Scientist: The surface this antibody Fv covers is a patch of helix and loop on a TonB C-terminal domain-containing protein from Betaproteobacteria, where basic side chains lie among hydrophobic ones.

The target is: MGRQLDEEAARRAEEQATRERSPSASSFRRARLFGRTDPNAQLVLYAEAWTRKIHFNTPFDTVRELVKQPHTQPIVTVAIRRDGSVESVTIVRSSGLPALDDAIRRIVHSQTPYLPFQPALAREFDVIEIRRTWHFDSAIRLY

The starting antibody, numbered sequentially along each chain, is: VH: QVQLQESGPGLVKPSETLSLTCTVSGFSISDDDLHWVRQAPGKGLEWLGVIWYGVLTYYNTPFTSRLTISVDTSKNQFSLKLSSVTAADTAVYYCARLDYTPLQHWGQGTLVTVSS VL: EIVLTQSPDFQSVTPKEKVTITCRASQSVGTNLHWYQQKPDQSPKLLIKHVSTLLSGIPSRFSGSGSGTDFTLTINSLEAEDAATYYCQQNKQMPLTFGQGTKLEIK

The two are predicted to dock like this:
């Protein structure tokens, strides 16, 4: 095989490596915010406002009896579309209580509508993935 | 006890800026979604926009070029400015809060008349 | 944006009769559909949240049903104090939208 085939194979390998480093292989432009900091200030601002909505707009009574049982602090990824709708809720690390994990999904879906992306953010991304650890003390706090 | 109260001039001249303030008590404006809704005389309810947790705004499409919602956290107030008003902007203006439910807490409303 | 269309726009009703008001959404709102009552010169008052949940202090003659795109507010035995304009409202997505309203009057 000639140089042409080797160059084509190298190009495909580069494309695959780039795709594997990217958070998504789809044509949808996706951002991942798996911590509290990111060079994109608009992404950080959106995610912090979103976590405040969960914290302040969720009555703790919805989980109060559940969290009296021994549990761990789950890690949850919420994917939000640019129109503010929820794409998915993924329990990355379970609380160890199926009822509490289900309550988390209900909490996320019940807090709609989420804010549509600001113009700068919407131009760059179709979906934002926000991953936080959920703590259940006297309130729901996302870290 | 949660309370919202609108205040501002009841009369605004055409082409000028309508400016209203909502004074909030019973919770911090940084802890909630705060909305403006209006109602032209004899007409239905029209959602204008929201300030999300004191930081992010979203405006209804017809108002994106004229509407500004802002906050003064030290006074626990949020405000509406609507520029370049016409008679079509004559309405009762309400501030409202979403609290675990759809818009459950409303101010009393304030009539703003746009007239020469 | 999600357009909500109410029917009828206006209804004159005899006391004690059953009243039905419909709301149709241009796309699914799931259960994110709410009903408000507005009397003259008053702020809107939330009656029913999430299709069918009555708020505290709302008379049991009020009920809501439906899902997705088609919703109904029912007043089983109309009373004189129920003369008002009724609005449906969706909060599935922004912008928040209201139906055009249904005005009920007493015959």

Colleague: All structures and binding effects here come from computation, so none should be taken as an experimental result. At the start, heavy-chain Asp31 and Asp33 form salt bridges with target Arg52 and Lys53, respectively. CDR-H2 spans that helix and the target loop around Leu115, which light-chain CDR-L3 also meets.

Scientist: What does serine in place of light-chain Lys92, in CDR-L3, do?

Colleague: It is predicted to be harmful. Either residue only grazes target Thr112 and Pro113, so local contacts don't explain it. Elsewhere, heavy-chain Ser30 loses its backbone hydrogen bond to target Arg52.

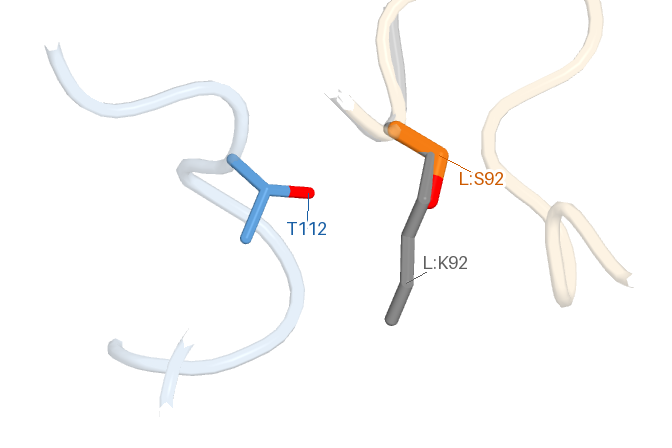
Serine in place of light-chain Lys92 near target Thr112, with the old side chain gray, the new one orange and the target blue. Here and below, any dashes link polar atoms that lie close in one sampled model; the text goes by what most predictions agree on, which may be fewer bonds.

Scientist: And isoleucine in place of heavy-chain Asp31, with asparagine in place of heavy-chain Tyr53?

Colleague: That variant is a far poorer predicted binder than the start. In CDR-H1, isoleucine still meets target Phe56 but cannot form the salt bridge. In CDR-H2, the small asparagine gives up the ring's packing against target Arg52, Lys53 and Phe56. Either loss could matter.

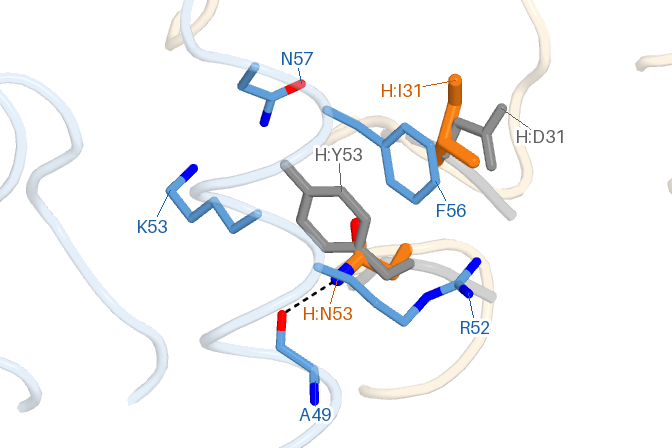
Isoleucine and asparagine in place of heavy-chain Asp31 and Tyr53, with target Arg52, Lys53 and Phe56.

Scientist: What about glutamine in place of heavy-chain Leu56, with phenylalanine in place of heavy-chain Tyr100?

Colleague: The pair is predicted to be very harmful. Leu56, in CDR-H2, rests against target Leu45, Tyr46, Leu115 and Gln118, while Tyr100, in CDR-H3, has no consistent contact. A polar amide may suit that greasy patch badly, but the variant cannot be placed reliably, so its contacts are unknown.

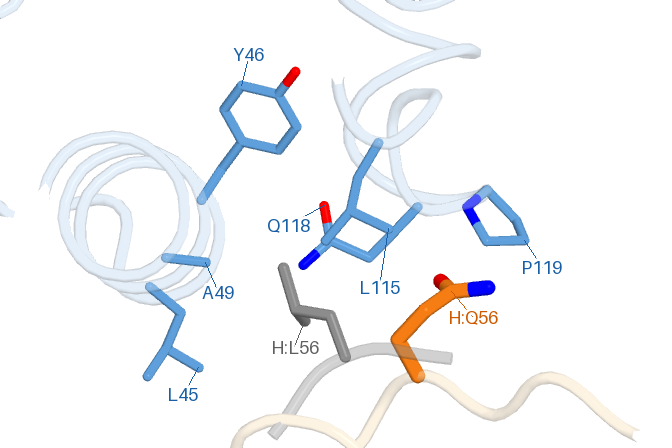
Glutamine in place of heavy-chain Leu56, with target Leu45, Tyr46, Leu115 and Gln118.

Scientist: How about arginine in place of heavy-chain Tyr58, with phenylalanine in place of heavy-chain Leu98?

Colleague: This is a much poorer predicted binder. The CDR-H2 tyrosine lies against target Leu115 and Pro116, nonpolar partners that may disfavor a charge. Leu98, in CDR-H3, makes no lasting contact. With no dependable structure for the variant, neither substitution can be singled out.

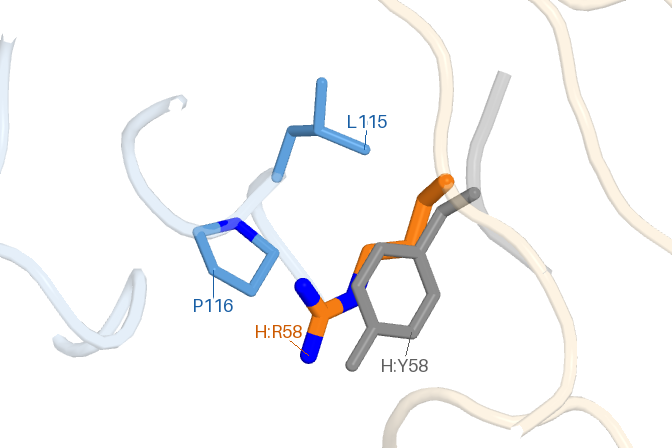
Arginine in place of heavy-chain Tyr58, with target Leu115 and Pro116.

Scientist: And leucine in place of heavy-chain Tyr58, alone?

Colleague: It is predicted to be very harmful. Leucine only brushes target Leu115 and Gln118, and the antibody shifts. Heavy-chain Asp32 takes over the salt bridge to target Arg52, while heavy-chain Asp31 also leaves target Phe56. Hydrophobicity alone seems a poor replacement for the broad ring.

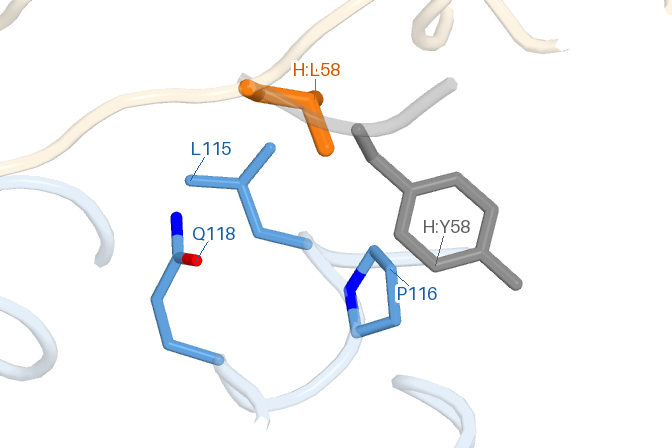
Leucine in place of heavy-chain Tyr58, with target Leu115, Pro116 and Gln118.

Scientist: What comes of isoleucine in place of heavy-chain Leu56, with aspartate in place of heavy-chain Tyr58?

Colleague: A far poorer predicted binder than the start. Both original residues touch target Leu115. Altered branching or a short acid could spoil that packing, though the new arrangement is too uncertain to tell.

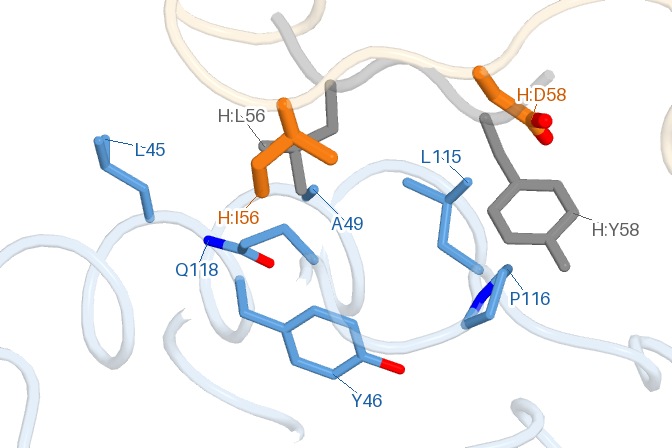
Isoleucine and aspartate in place of heavy-chain Leu56 and Tyr58, with target Tyr46, Leu115 and Pro116.

Scientist: What about lysine in place of heavy-chain Asp31?

Colleague: It is predicted to be harmless but no help, so the start remains the running best. The position loses its salt bridge to target Arg52 and its contact with target Phe56. However, the antibody moves and heavy-chain Asp32 and Asp33 both pair with that arginine, which may compensate.

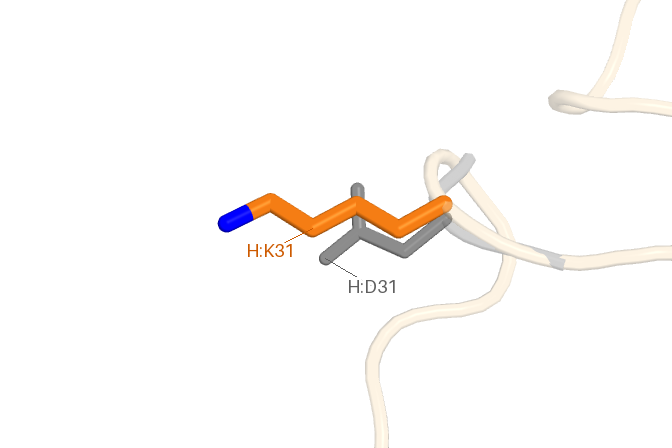
Lysine in place of heavy-chain Asp31, with no target residue near enough to draw.

Scientist: And isoleucine in place of heavy-chain Asp33, in CDR-H1?

Colleague: That is a better predicted binder and becomes the running best. The salt bridge to target Lys53 gives way to packing, plausibly along the lysine's hydrocarbon stem. Heavy-chain Tyr53 gains a hydrogen bond to that lysine's backbone, although heavy-chain Asp31 loses its salt bridge. Burying an acid at position 33 may cost more than its charge pairing repays.

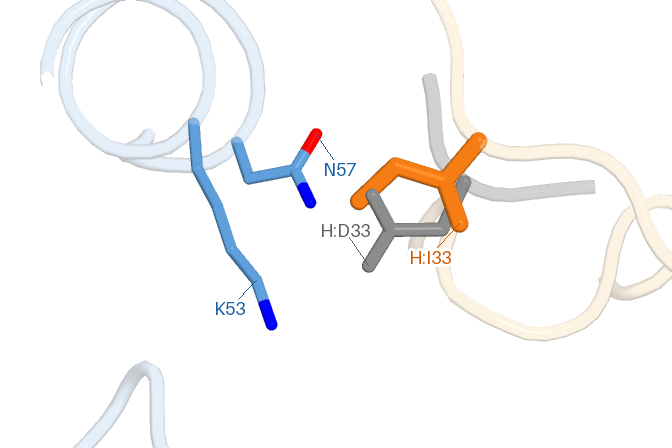
Isoleucine in place of heavy-chain Asp33, with target Lys53 and Asn57.

Scientist: With that isoleucine kept, what does threonine in place of heavy-chain Tyr58 do?

Colleague: The substitution is predicted to be harmful. Threonine still contacts target Pro116 but no longer packs against target Leu115, probably because it is too short to cover both.

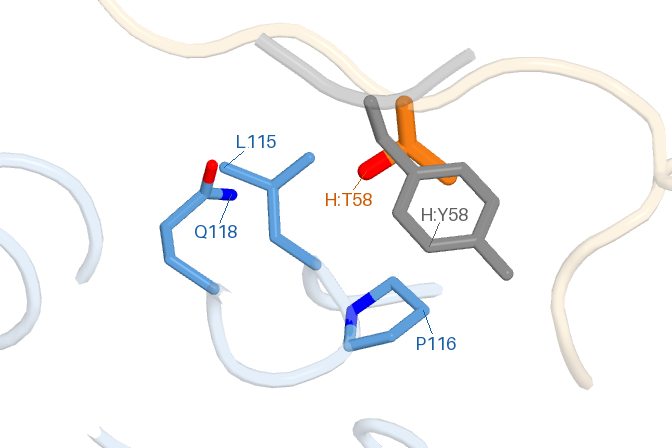
Threonine in place of heavy-chain Tyr58, with target Leu115, Pro116 and Gln118.

Scientist: How about phenylalanine in place of heavy-chain Tyr53, with arginine in place of heavy-chain Asp99?

Colleague: Together they are predicted to be helpful, and both join the running best. Phenylalanine loses the hydrogen bond but keeps the ring against target Ala49, Arg52, Lys53 and Phe56. In CDR-H3, where aspartate hardly reaches target Asn57, arginine hydrogen-bonds to the backbone of target Phe56. The antibody shifts, restoring the salt bridge of heavy-chain Asp31, while heavy-chain Tyr58 slips off target Leu115. The credit can't be divided.

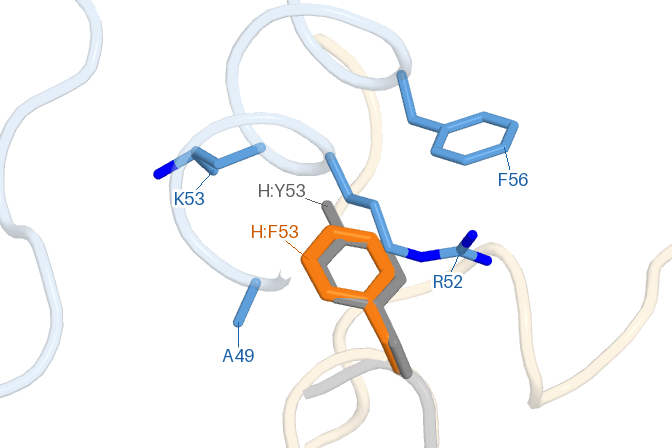
Phenylalanine in place of heavy-chain Tyr53, with target Ala49, Arg52, Lys53 and Phe56.

Scientist: And tyrosine in place of heavy-chain Trp52, in CDR-H2?

Colleague: It gives a poorer predicted binder than the running best. Tryptophan spans target Ala49, Lys53, Tyr114 and Leu115. Tyrosine keeps only the lysine and leucine, and a new hydrogen bond to the lysine apparently doesn't make up for the smaller ring.

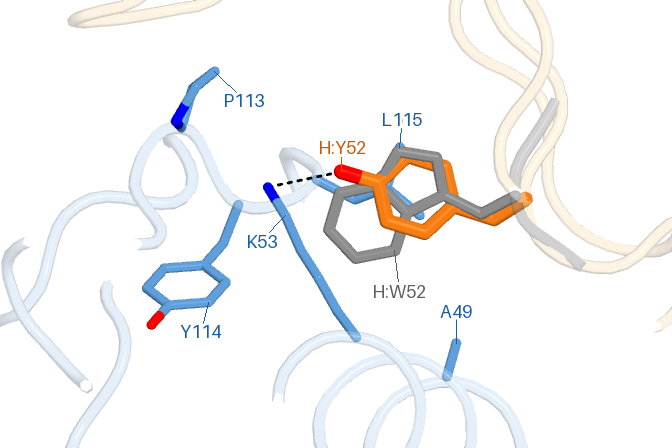
Tyrosine in place of heavy-chain Trp52, with target Ala49, Lys53, Tyr114 and Leu115.

Scientist: What if tyrosine in place of heavy-chain Trp52 comes with phenylalanine in place of light-chain Gln93?

Colleague: That combination is predicted to be harmful too. Tyrosine now hydrogen-bonds to the backbone of target Pro113 but again misses target Ala49 and Tyr114. The CDR-L3 phenylalanine merely skims target Pro113, as glutamine does, and target Asp83.

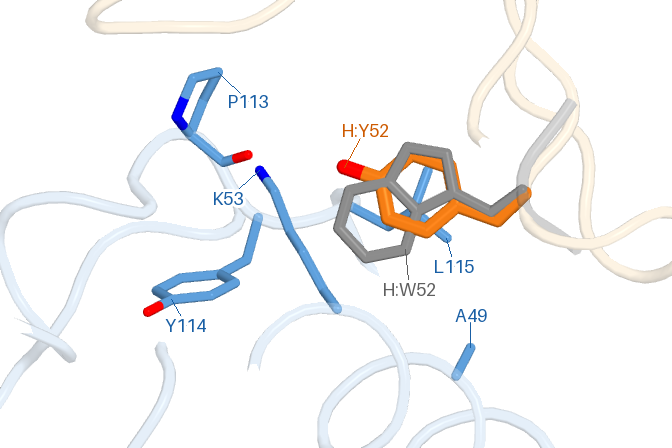
Tyrosine in place of heavy-chain Trp52, with target Ala49, Lys53, Pro113, Tyr114 and Leu115.

Scientist: What about asparagine in place of heavy-chain Thr101, with leucine in place of heavy-chain Pro102?

Colleague: This variant is a better predicted binder, and both substitutions are carried forward. Neither original CDR-H3 residue holds a steady contact. Asparagine hydrogen-bonds to target Lys53 and the backbones of target Ser110 and Thr112, rests against target Gln111, and bonds through its own backbone to target Asn57. An amide both donates and accepts hydrogen bonds, which likely suits this polar site. Leucine makes no steady contact, but removing proline may free the loop, so either could contribute. Heavy-chain Tyr58 also regains target Leu115.

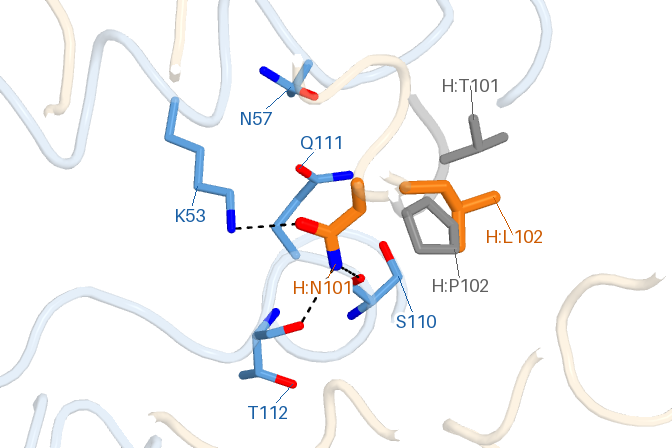
Asparagine and leucine in place of heavy-chain Thr101 and Pro102, with target Lys53, Asn57, Ser110, Gln111 and Thr112.

Scientist: And methionine in place of heavy-chain Asp31, with leucine in place of heavy-chain Asn101?

Colleague: Against the running best, they are predicted to be harmful. Methionine keeps target Phe56 but forfeits the salt bridge to target Arg52. Leucine touches target Arg12 and Gln111 but makes none of asparagine's hydrogen bonds. Both remove polar contacts, and their shares are unknown.

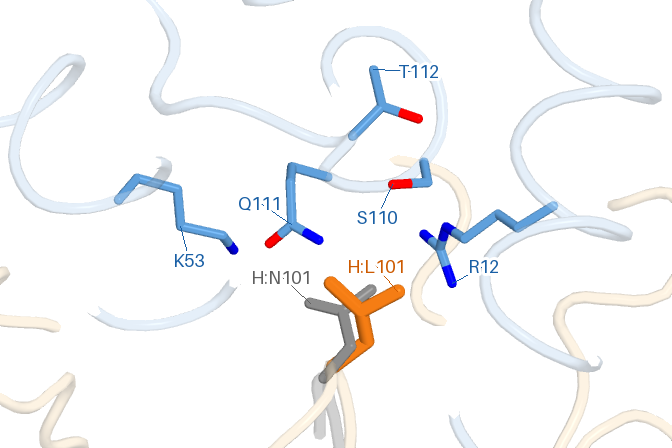
Leucine in place of heavy-chain Asn101, with target Arg12, Lys53, Ser110, Gln111 and Thr112.

Scientist: Which design comes out best overall?

Colleague: The one carrying heavy-chain Ile33, Phe53, Arg99, Asn101 and Leu102. It is a far better predicted binder than the start, with a confidently modelled interface.

Its sequence is: VH: QVQLQESGPGLVKPSETLSLTCTVSGFSISDDILHWVRQAPGKGLEWLGVIWFGVLTYYNTPFTSRLTISVDTSKNQFSLKLSSVTAADTAVYYCARLRYNLLQHWGQGTLVTVSS VL: EIVLTQSPDFQSVTPKEKVTITCRASQSVGTNLHWYQQKPDQSPKLLIKHVSTLLSGIPSRFSGSGSGTDFTLTINSLEAEDAATYYCQQNKQMPLTFGQGTKLEIK

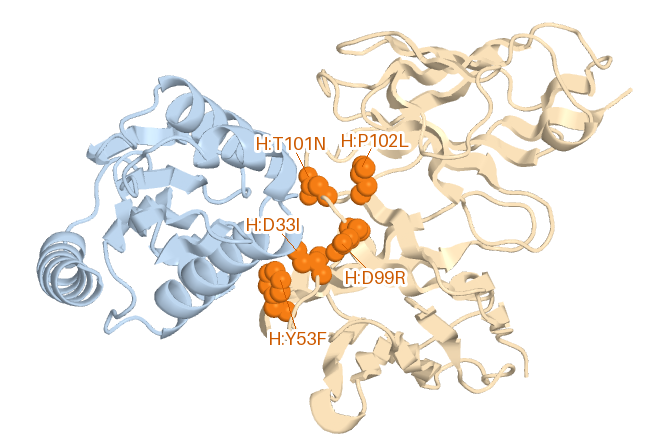
The whole final complex, with the target pale blue, the antibody pale orange and side chains that differ from the start as orange spheres.

Scientist: So what does this target want from a binder?

Colleague: The predictions favor broad aromatic residues in CDR-H2: heavy-chain Trp52 between helix and loop, heavy-chain Phe53 along the helix, and heavy-chain Tyr58 over target Leu115 and Pro116. Heavy-chain Leu56 adds nonpolar packing, though no variant changes it alone. Around target Lys53, they favor hydrophobic contact from heavy-chain Ile33, and a CDR-H3 that offers hydrogen bonds, as in the paired substitutions bringing heavy-chain Arg99 and Asn101. An acid near target Arg52 fits, but its exact position seems negotiable.

They disfavor shrinking those rings or, judging from paired substitutions, putting polar groups against the target's Leu115 patch and a purely hydrophobic side chain at heavy-chain position 101.